# Nanobody substitutions against a Variovorax LysR-family protein

The target is a regulatory helix-turn-helix protein of the LysR family from unclassified Variovorax, possibly a single domain of it.

Target sequence: MHQMNSMDMNLLAALDALLSTGSVSAAAERMHLSAPAMSHTLARIREALGDSVLVRAGRKLIPTPRAQAMREPLRRLMADALLLM

Starting nanobody, numbered sequentially along the chain: QVQLQESGGGLVQAGDSLRLSCAASGRTFGISVMGWFRQAPGKEREFVAASTGSTYYADSVKGRFTISRNNAKNTVYLQMNSLKPEDTAVYYCVALEFELGASGDSGSSGKYWGQGTQVTVSS

Predicted structure:
């Protein structure tokens, strides 16, 4: 069991949903969560990474430079999880 | 529970193509990864391909096999071209799911396998 604010695979899957959709509500739907629950999840991710992850740009959310750089490594990690788990 | 159903297997000649399909049903939200493994007689089950938004392949199938995914239908496909007798195996669809608790805290994970579909490639 990880300490508070640590990243586990479930949080990483949520991060993948957030980055893939660019939308808290769309990511919430994908993860079968309410929008408030996904907002809480995003807050946990932000705290664990020390990064905003998604920021408002007009009517859309866009990834920060760090979050953008994480997209392909995260997709690779999810593929490796299939092999390892 | 997630259920996976493969289709499209069969007997073909070396050099032929086949397309496998795998449909996921049940509680399919939270599926993060779908992919394919295969098992030849007397051998261990081995990784073939995975789709996570990007695609990944075992070295033995790169350039010949293509995985694709239709998220709206929760279906993954494996296009197998230039088939060889060494590709003869039972092909299994696999899915990896991560769920969060209702509050958005860490929850559970699950890995699900289909029943398998036989692919036989004769010389």

All structures and outcomes here come from a model that predicts structure, and none has been tested experimentally.

## 1. Leu96Val/Gly104Thr

What does Leu96Val/Gly104Thr in the nanobody's CDR3 do?

Prediction: Predicted binding is far weaker than for the starting design. Leu96 originally rests against target Ala81, Leu82 and Met85, while the Gly104 backbone hydrogen-bonds to target Thr41 and Arg44. The mutant cannot be placed reliably, so lost hydrophobic reach and a stiffer loop are only possible causes.

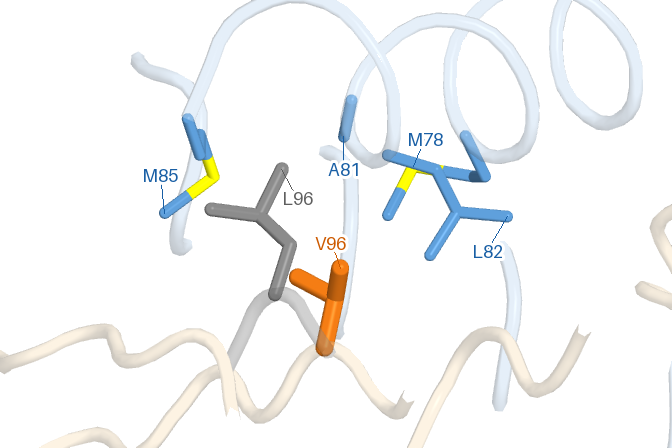
Leu96Val near target Ala81, Leu82 and Met85, with the old side chain gray, the new one orange and target residues blue. Each close-up shows one of several predicted models, with close polar atoms joined by dashes; the discussion ignores those that don't recur across predictions.

## 2. Ala102Ile/Ser103Asp

How does Ala102Ile/Ser103Asp compare with the start?

Prediction: Predicted affinity is essentially unchanged, and the starting design stays. Before and after, these CDR3 residues only graze the target, 102 at Leu33 and Ala37, and 103 at Ala37 and His40. Such light contact may explain the tolerance.

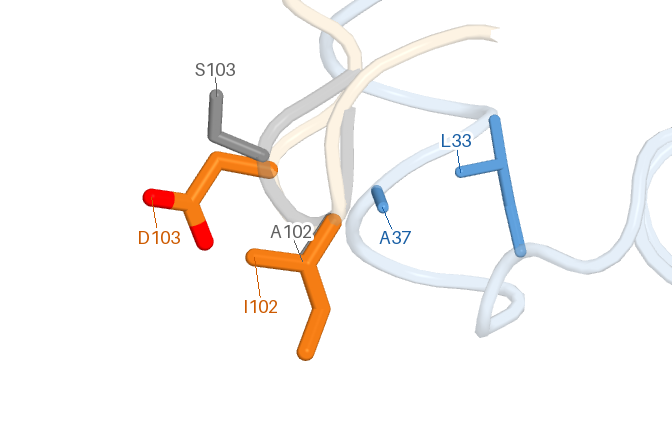
Ala102Ile/Ser103Asp beside target Leu33 and Ala37.

## 3. Ser32Phe/Phe98Leu

What follows from Ser32Phe/Phe98Leu?

Prediction: The mutant scores far below the start and has no dependable bound model. Phe98 in CDR3 had nestled among target Met9, Asn10, Ala13, Met78 and Met85, with Ser32 in CDR1 skimming Ala13 and Met78. Leucine may underfill this largely hydrophobic patch, or the new phenylalanine may crowd it.

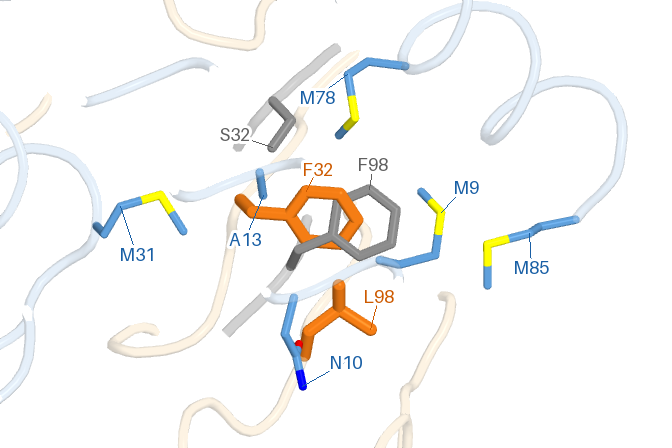
Ser32Phe/Phe98Leu among target Met9, Ala13, Met78 and Met85.

## 4. Phe29Ser/Asp105Tyr

How does Phe29Ser/Asp105Tyr fare?

Prediction: The pair is predicted to weaken binding. Ser29 in CDR1 retains contact with target His32. In CDR3, Tyr105 gives up aspartate's hydrogen bond to target His40 and merely brushes Arg44, while binder Gly104 loses its bond to target Thr41. These polar losses plausibly contribute.

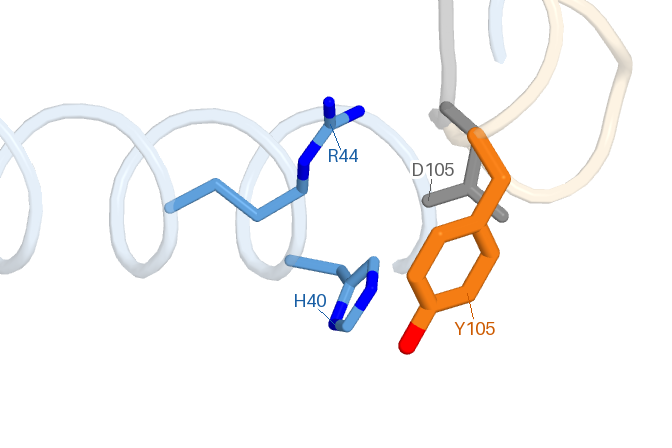
Asp105Tyr with target His40 and Arg44.

## 5. Leu100Lys/Ser106Arg

What happens when Leu100Lys/Ser106Arg adds positive charge to CDR3?

Prediction: Predicted affinity decreases sharply, and the mutant's placement is uncertain. Leu100 had lain against target Asn10, Met31, Leu33 and Thr41, and Ser106 had hydrogen-bonded to target Asp8. Putting a charge beside methionine and leucine may be costly, although the arginine could also be responsible.

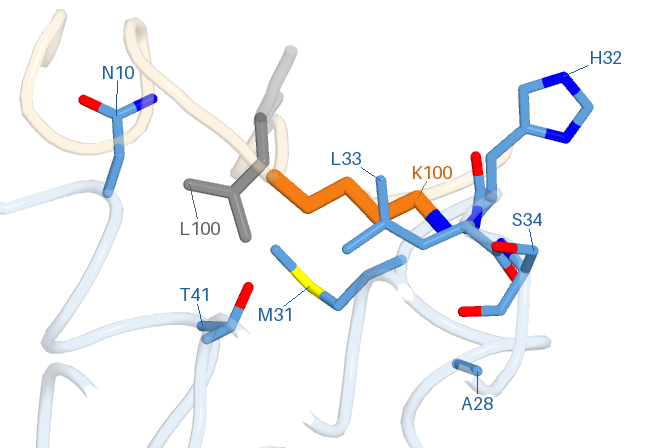
Leu100Lys laid onto the earlier design's pose, near target Asn10, Met31, Leu33 and Thr41.

## 6. Phe98Asn/Gly101Met

Where does Phe98Asn/Gly101Met rank?

Prediction: It scores below the start and sits differently on the target. Asn98 meets target Asn10 and Leu33, leaving the methionine-rich patch that phenylalanine occupied. Met101 presses on target Leu33 more than glycine did, apparently without compensating.

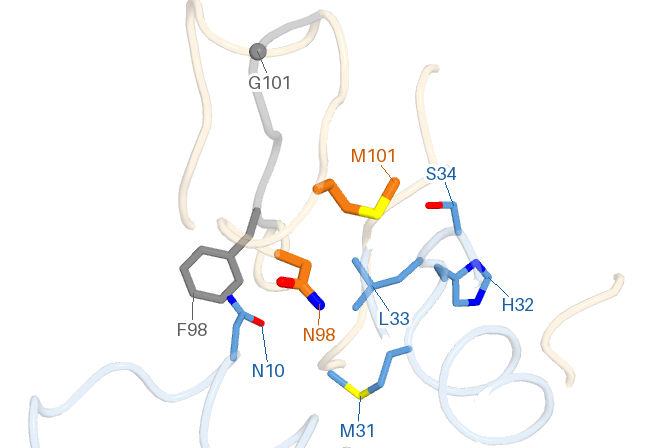
Phe98Asn/Gly101Met near target Asn10 and Leu33, with the old binder laid onto the new pose.

## 7. Gly101Gln/Ser106His

What is the effect of Gly101Gln/Ser106His?

Prediction: Predicted binding is weaker. His106 keeps the hydrogen bond to target Asp8 and adds packing against Asp8 and Asn10, while Gln101 remains peripheral. Elsewhere, binder Thr52, Ser54 and Gly104 lose hydrogen bonds to target Arg75, Glu72 and Thr41, respectively. A local gain seems to come with wider disruption.

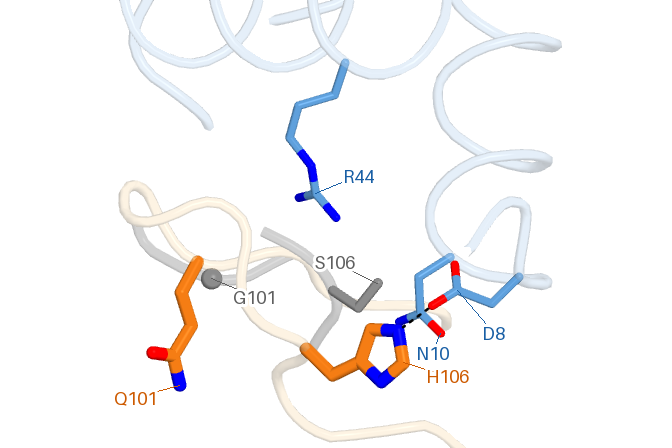
Gly101Gln/Ser106His with target Asp8, Asn10 and Arg44.

## 8. Tyr56Phe/Glu99Arg

How does the design respond to Tyr56Phe/Glu99Arg?

Prediction: Predicted affinity increases, making this the best design so far. Phe56 in CDR2 still lies against target Arg75, Arg76 and Ala79, without tyrosine's hydrogen bonds to Glu72 and the Arg76 backbone. Arg99 preserves a backbone hydrogen bond to target Asn10. These contacts do not explain the gain.

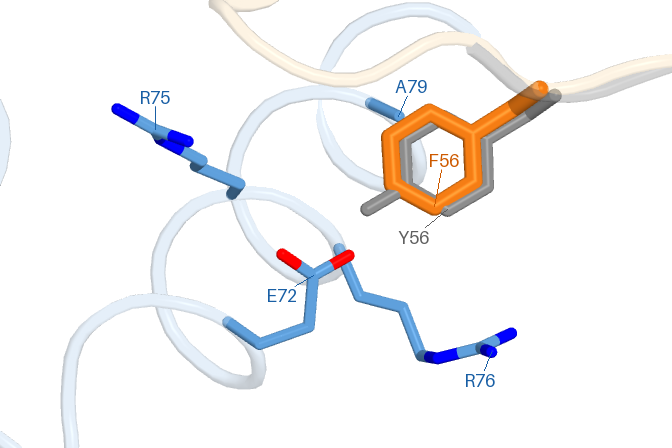
Tyr56Phe beside target Glu72, Arg75, Arg76 and Ala79.

## 9. Thr52His/Ser103Asp/Gly107Ile

What does adding Thr52His/Ser103Asp/Gly107Ile do?

Prediction: The combination is predicted to strengthen binding and is carried forward. His52 in CDR2 trades a hydrogen bond to the target's Arg75 backbone for one to Asp16, staying against Arg75 and Met78. Ile107 adds packing with target Met9 and Asn10, whereas Asp103 hardly reaches target Arg44. Binder Arg27 and Phe29 also gain contact with target Glu29. Histidine's reach and isoleucine's hydrophobic surface may both help.

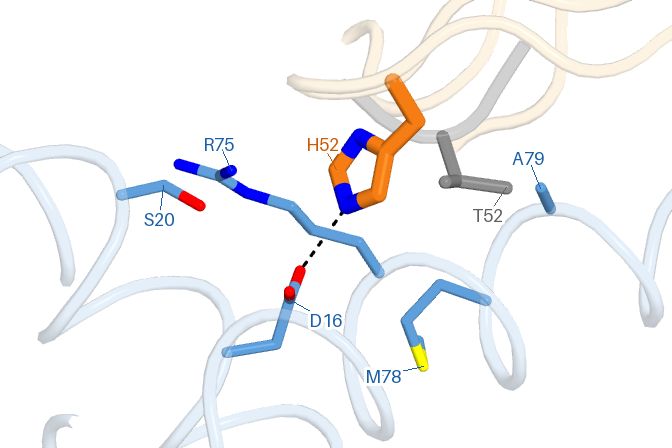
Thr52His among target Asp16, Arg75 and Met78.

## 10. Arg27Leu/Phe29Met/Arg99Lys

How does Arg27Leu/Phe29Met/Arg99Lys compare with the best design so far?

Prediction: It is predicted to impair binding. In the parent design, binder Arg27 and Arg99 both hydrogen-bond to target His32, and Arg27 also bonds to the target's Glu29 backbone. Neither replacement holds a lasting contact, and Met29 only skims target Arg30 and His32. Lysine's lost contact suggests that charge alone cannot replace arginine's hydrogen-bonding geometry.

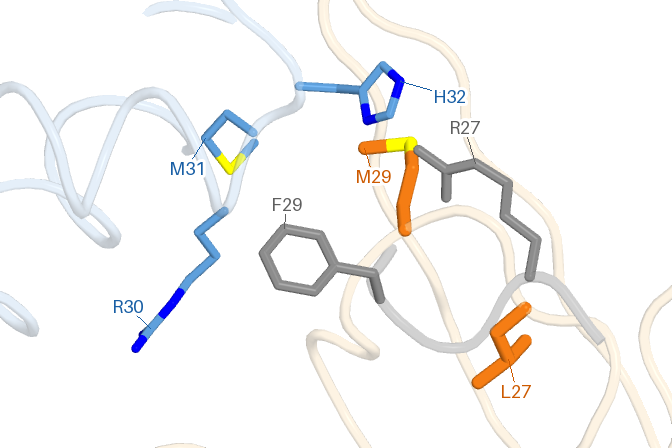
Arg27Leu/Phe29Met near target Arg30, Met31 and His32, with the old binder laid onto the new pose.

## 11. Leu96Asp/Phe98Tyr/Arg99His

What comes of Leu96Asp/Phe98Tyr/Arg99His?

Prediction: Predicted binding is much weaker, with no trustworthy arrangement of the complex. Leu96 and Phe98 had together covered target Met31, Met78, Ala81, Leu82 and Met85. A carboxylate and a hydroxyl probably suit that surface poorly, and histidine may not preserve Arg99's bond to target His32.

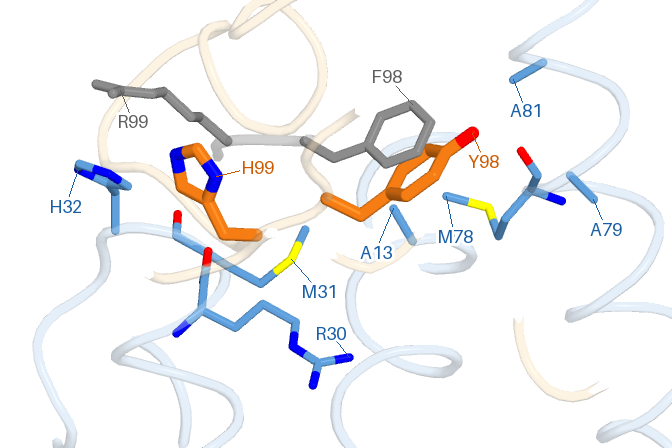
Phe98Tyr/Arg99His laid onto the earlier design's pose, near target Met31, His32, Met78 and Ala81.

## 12. His52Thr/Phe56Tyr/Arg99Glu

What if His52Thr/Phe56Tyr/Arg99Glu restores these starting residues?

Prediction: The mutant scores far below the best design so far. Thr52 and Tyr56 recover their original hydrogen bonds, but the bonds from position 52 to target Asp16 and from 99 to target His32 disappear. The lost interactions may matter more than the recovered ones.

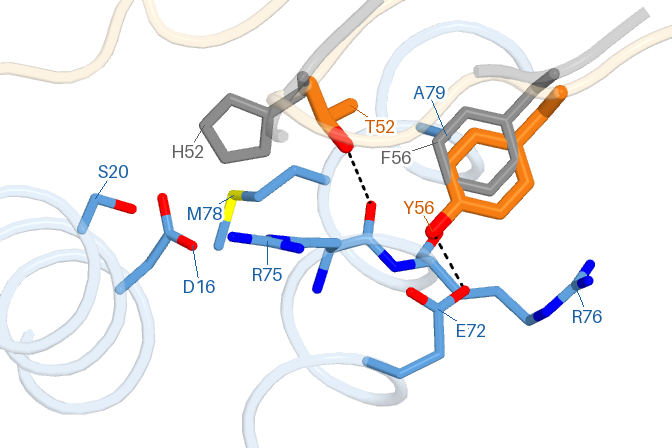
His52Thr/Phe56Tyr with target Asp16, Glu72, Arg75 and Arg76.

## 13. Phe29Gly/Ser32Val

How does Phe29Gly/Ser32Val in CDR1 perform?

Prediction: Predicted binding is stronger, and both substitutions are kept. Where Ser32 just grazed target Asp16, Val32 fits against target Arg30 and Met78. Gly29 gives up packing with target Glu29, to which binder Arg27 also loses its bond. Valine may supply useful hydrophobic contact without the bulk of the phenylalanine in mutant 3, though its effect is not isolated.

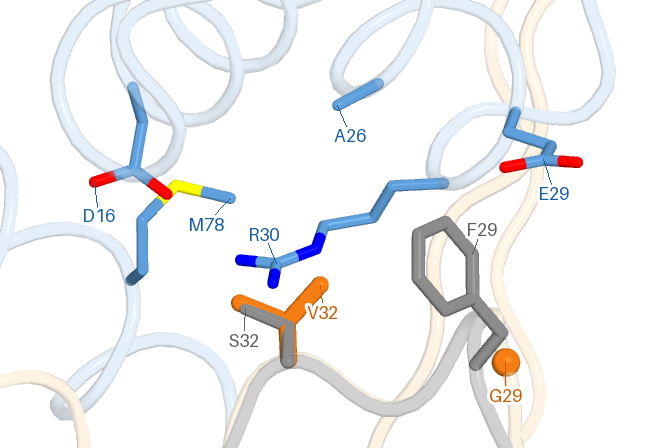
Phe29Gly/Ser32Val near target Asp16, Glu29, Arg30 and Met78.

## 14. Gly101Arg/Ser106Leu

What does Gly101Arg/Ser106Leu change?

Prediction: Predicted affinity decreases greatly. Arg101 only brushes target Leu33, and Leu106 finds no stable partner. Despite some gains elsewhere, binder Ile107 loses target Met9 and Asn10, and the backbone bond to target Arg44 shifts from Gly104 to Asp103. The larger side chains may reshape CDR3 unfavorably.

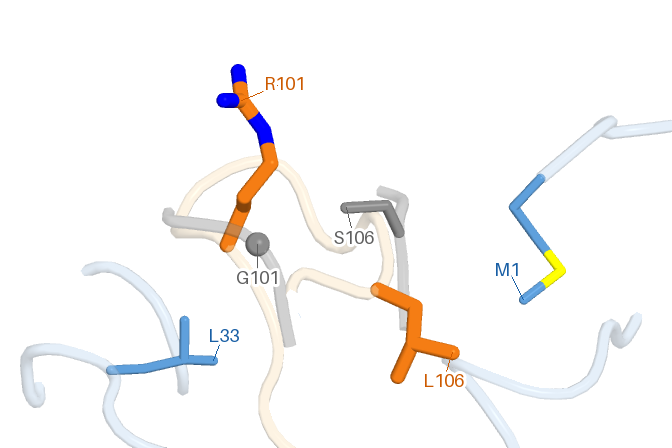
Gly101Arg/Ser106Leu with target Met1 and Leu33.

## 15. Gly29Thr/Ser54Thr

Where does Gly29Thr/Ser54Thr land?

Prediction: It scores about level with the best design so far and is not kept. Thr29 contacts target Glu29, and binder Arg27 regains its bond there, but Thr54 loses serine's hydrogen bond to target Glu72. The effects may cancel, or each may be small.

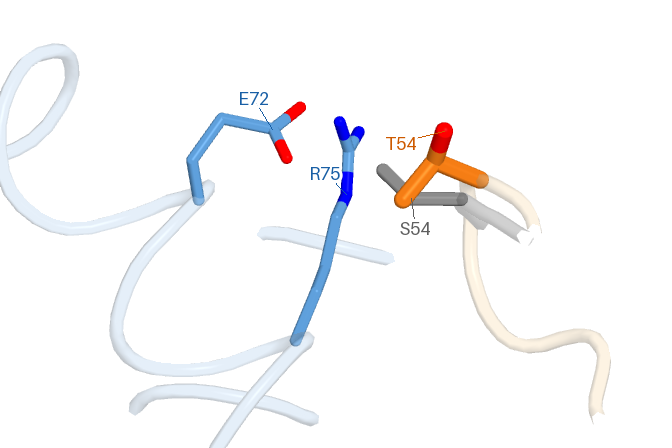
Ser54Thr beside target Glu72 and Arg75.

## 16. His52Thr/Asp103Ser

What results from the reversion His52Thr/Asp103Ser?

Prediction: It is predicted to impair binding severely. Thr52 bonds to the target's Arg75 backbone instead of Asp16, and binder Arg99 loses its hydrogen bond to target His32. Position 103 stays peripheral and was also changed in the neutral mutant 2, so losing histidine is the likelier cause, consistent with mutant 12.

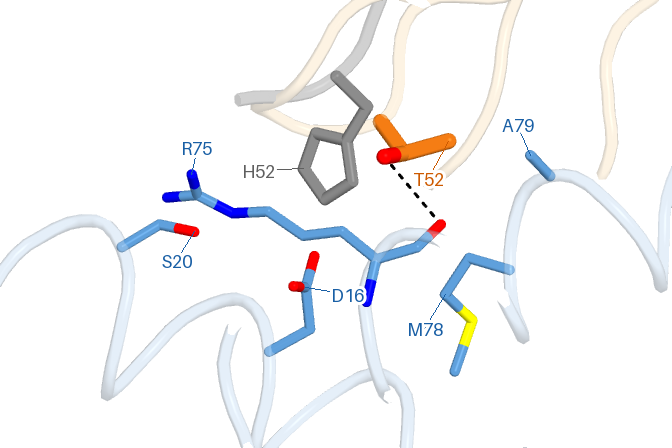
His52Thr among target Asp16, Arg75, Met78 and Ala79.

## What the target wants from a binder

The best design overall is mutant 13, with predicted binding far stronger than at the start. It carries Phe29Gly/Ser32Val/Thr52His/Tyr56Phe/Glu99Arg/Ser103Asp/Gly107Ile.

Final sequence: QVQLQESGGGLVQAGDSLRLSCAASGRTGGIVVMGWFRQAPGKEREFVAASHGSTFYADSVKGRFTISRNNAKNTVYLQMNSLKPEDTAVYYCVALEFRLGADGDSISSGKYWGQGTQVTVSS

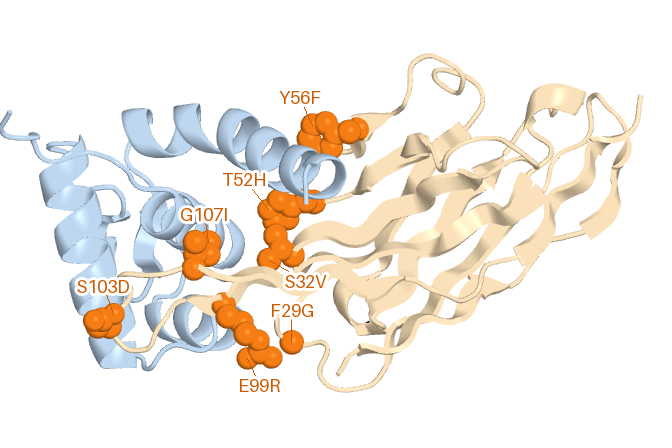
The final complex, with the target pale blue, the binder pale orange and side chains that differ from the start as orange spheres.

The predictions favor hydrophobic cover for the target's Met78 to Met85 stretch, supplied by binder Val32, Val33, Leu96 and Phe98, with Phe37, Phe47 and Val94 alongside. Binder Phe56 sets an aromatic ring against target Arg75 and Arg76, while the aliphatic Leu100 and Ile107 cover target Met9, Asn10, Met31 and Leu33.

Among polar contacts, histidine at binder position 52, reaching target Asp16, has the best support, followed by arginine at 99, reaching target His32. Binder Asp105 forms a salt bridge with target Arg44 in the final model. Positions 102 and 103 appear tolerant.

The predictions disfavor charge at binder positions 96 and 100, replacing Phe98, returning to threonine at 52, and enlarging Gly101 or Ser106. Because every mutant combines substitutions, these preferences remain inferences.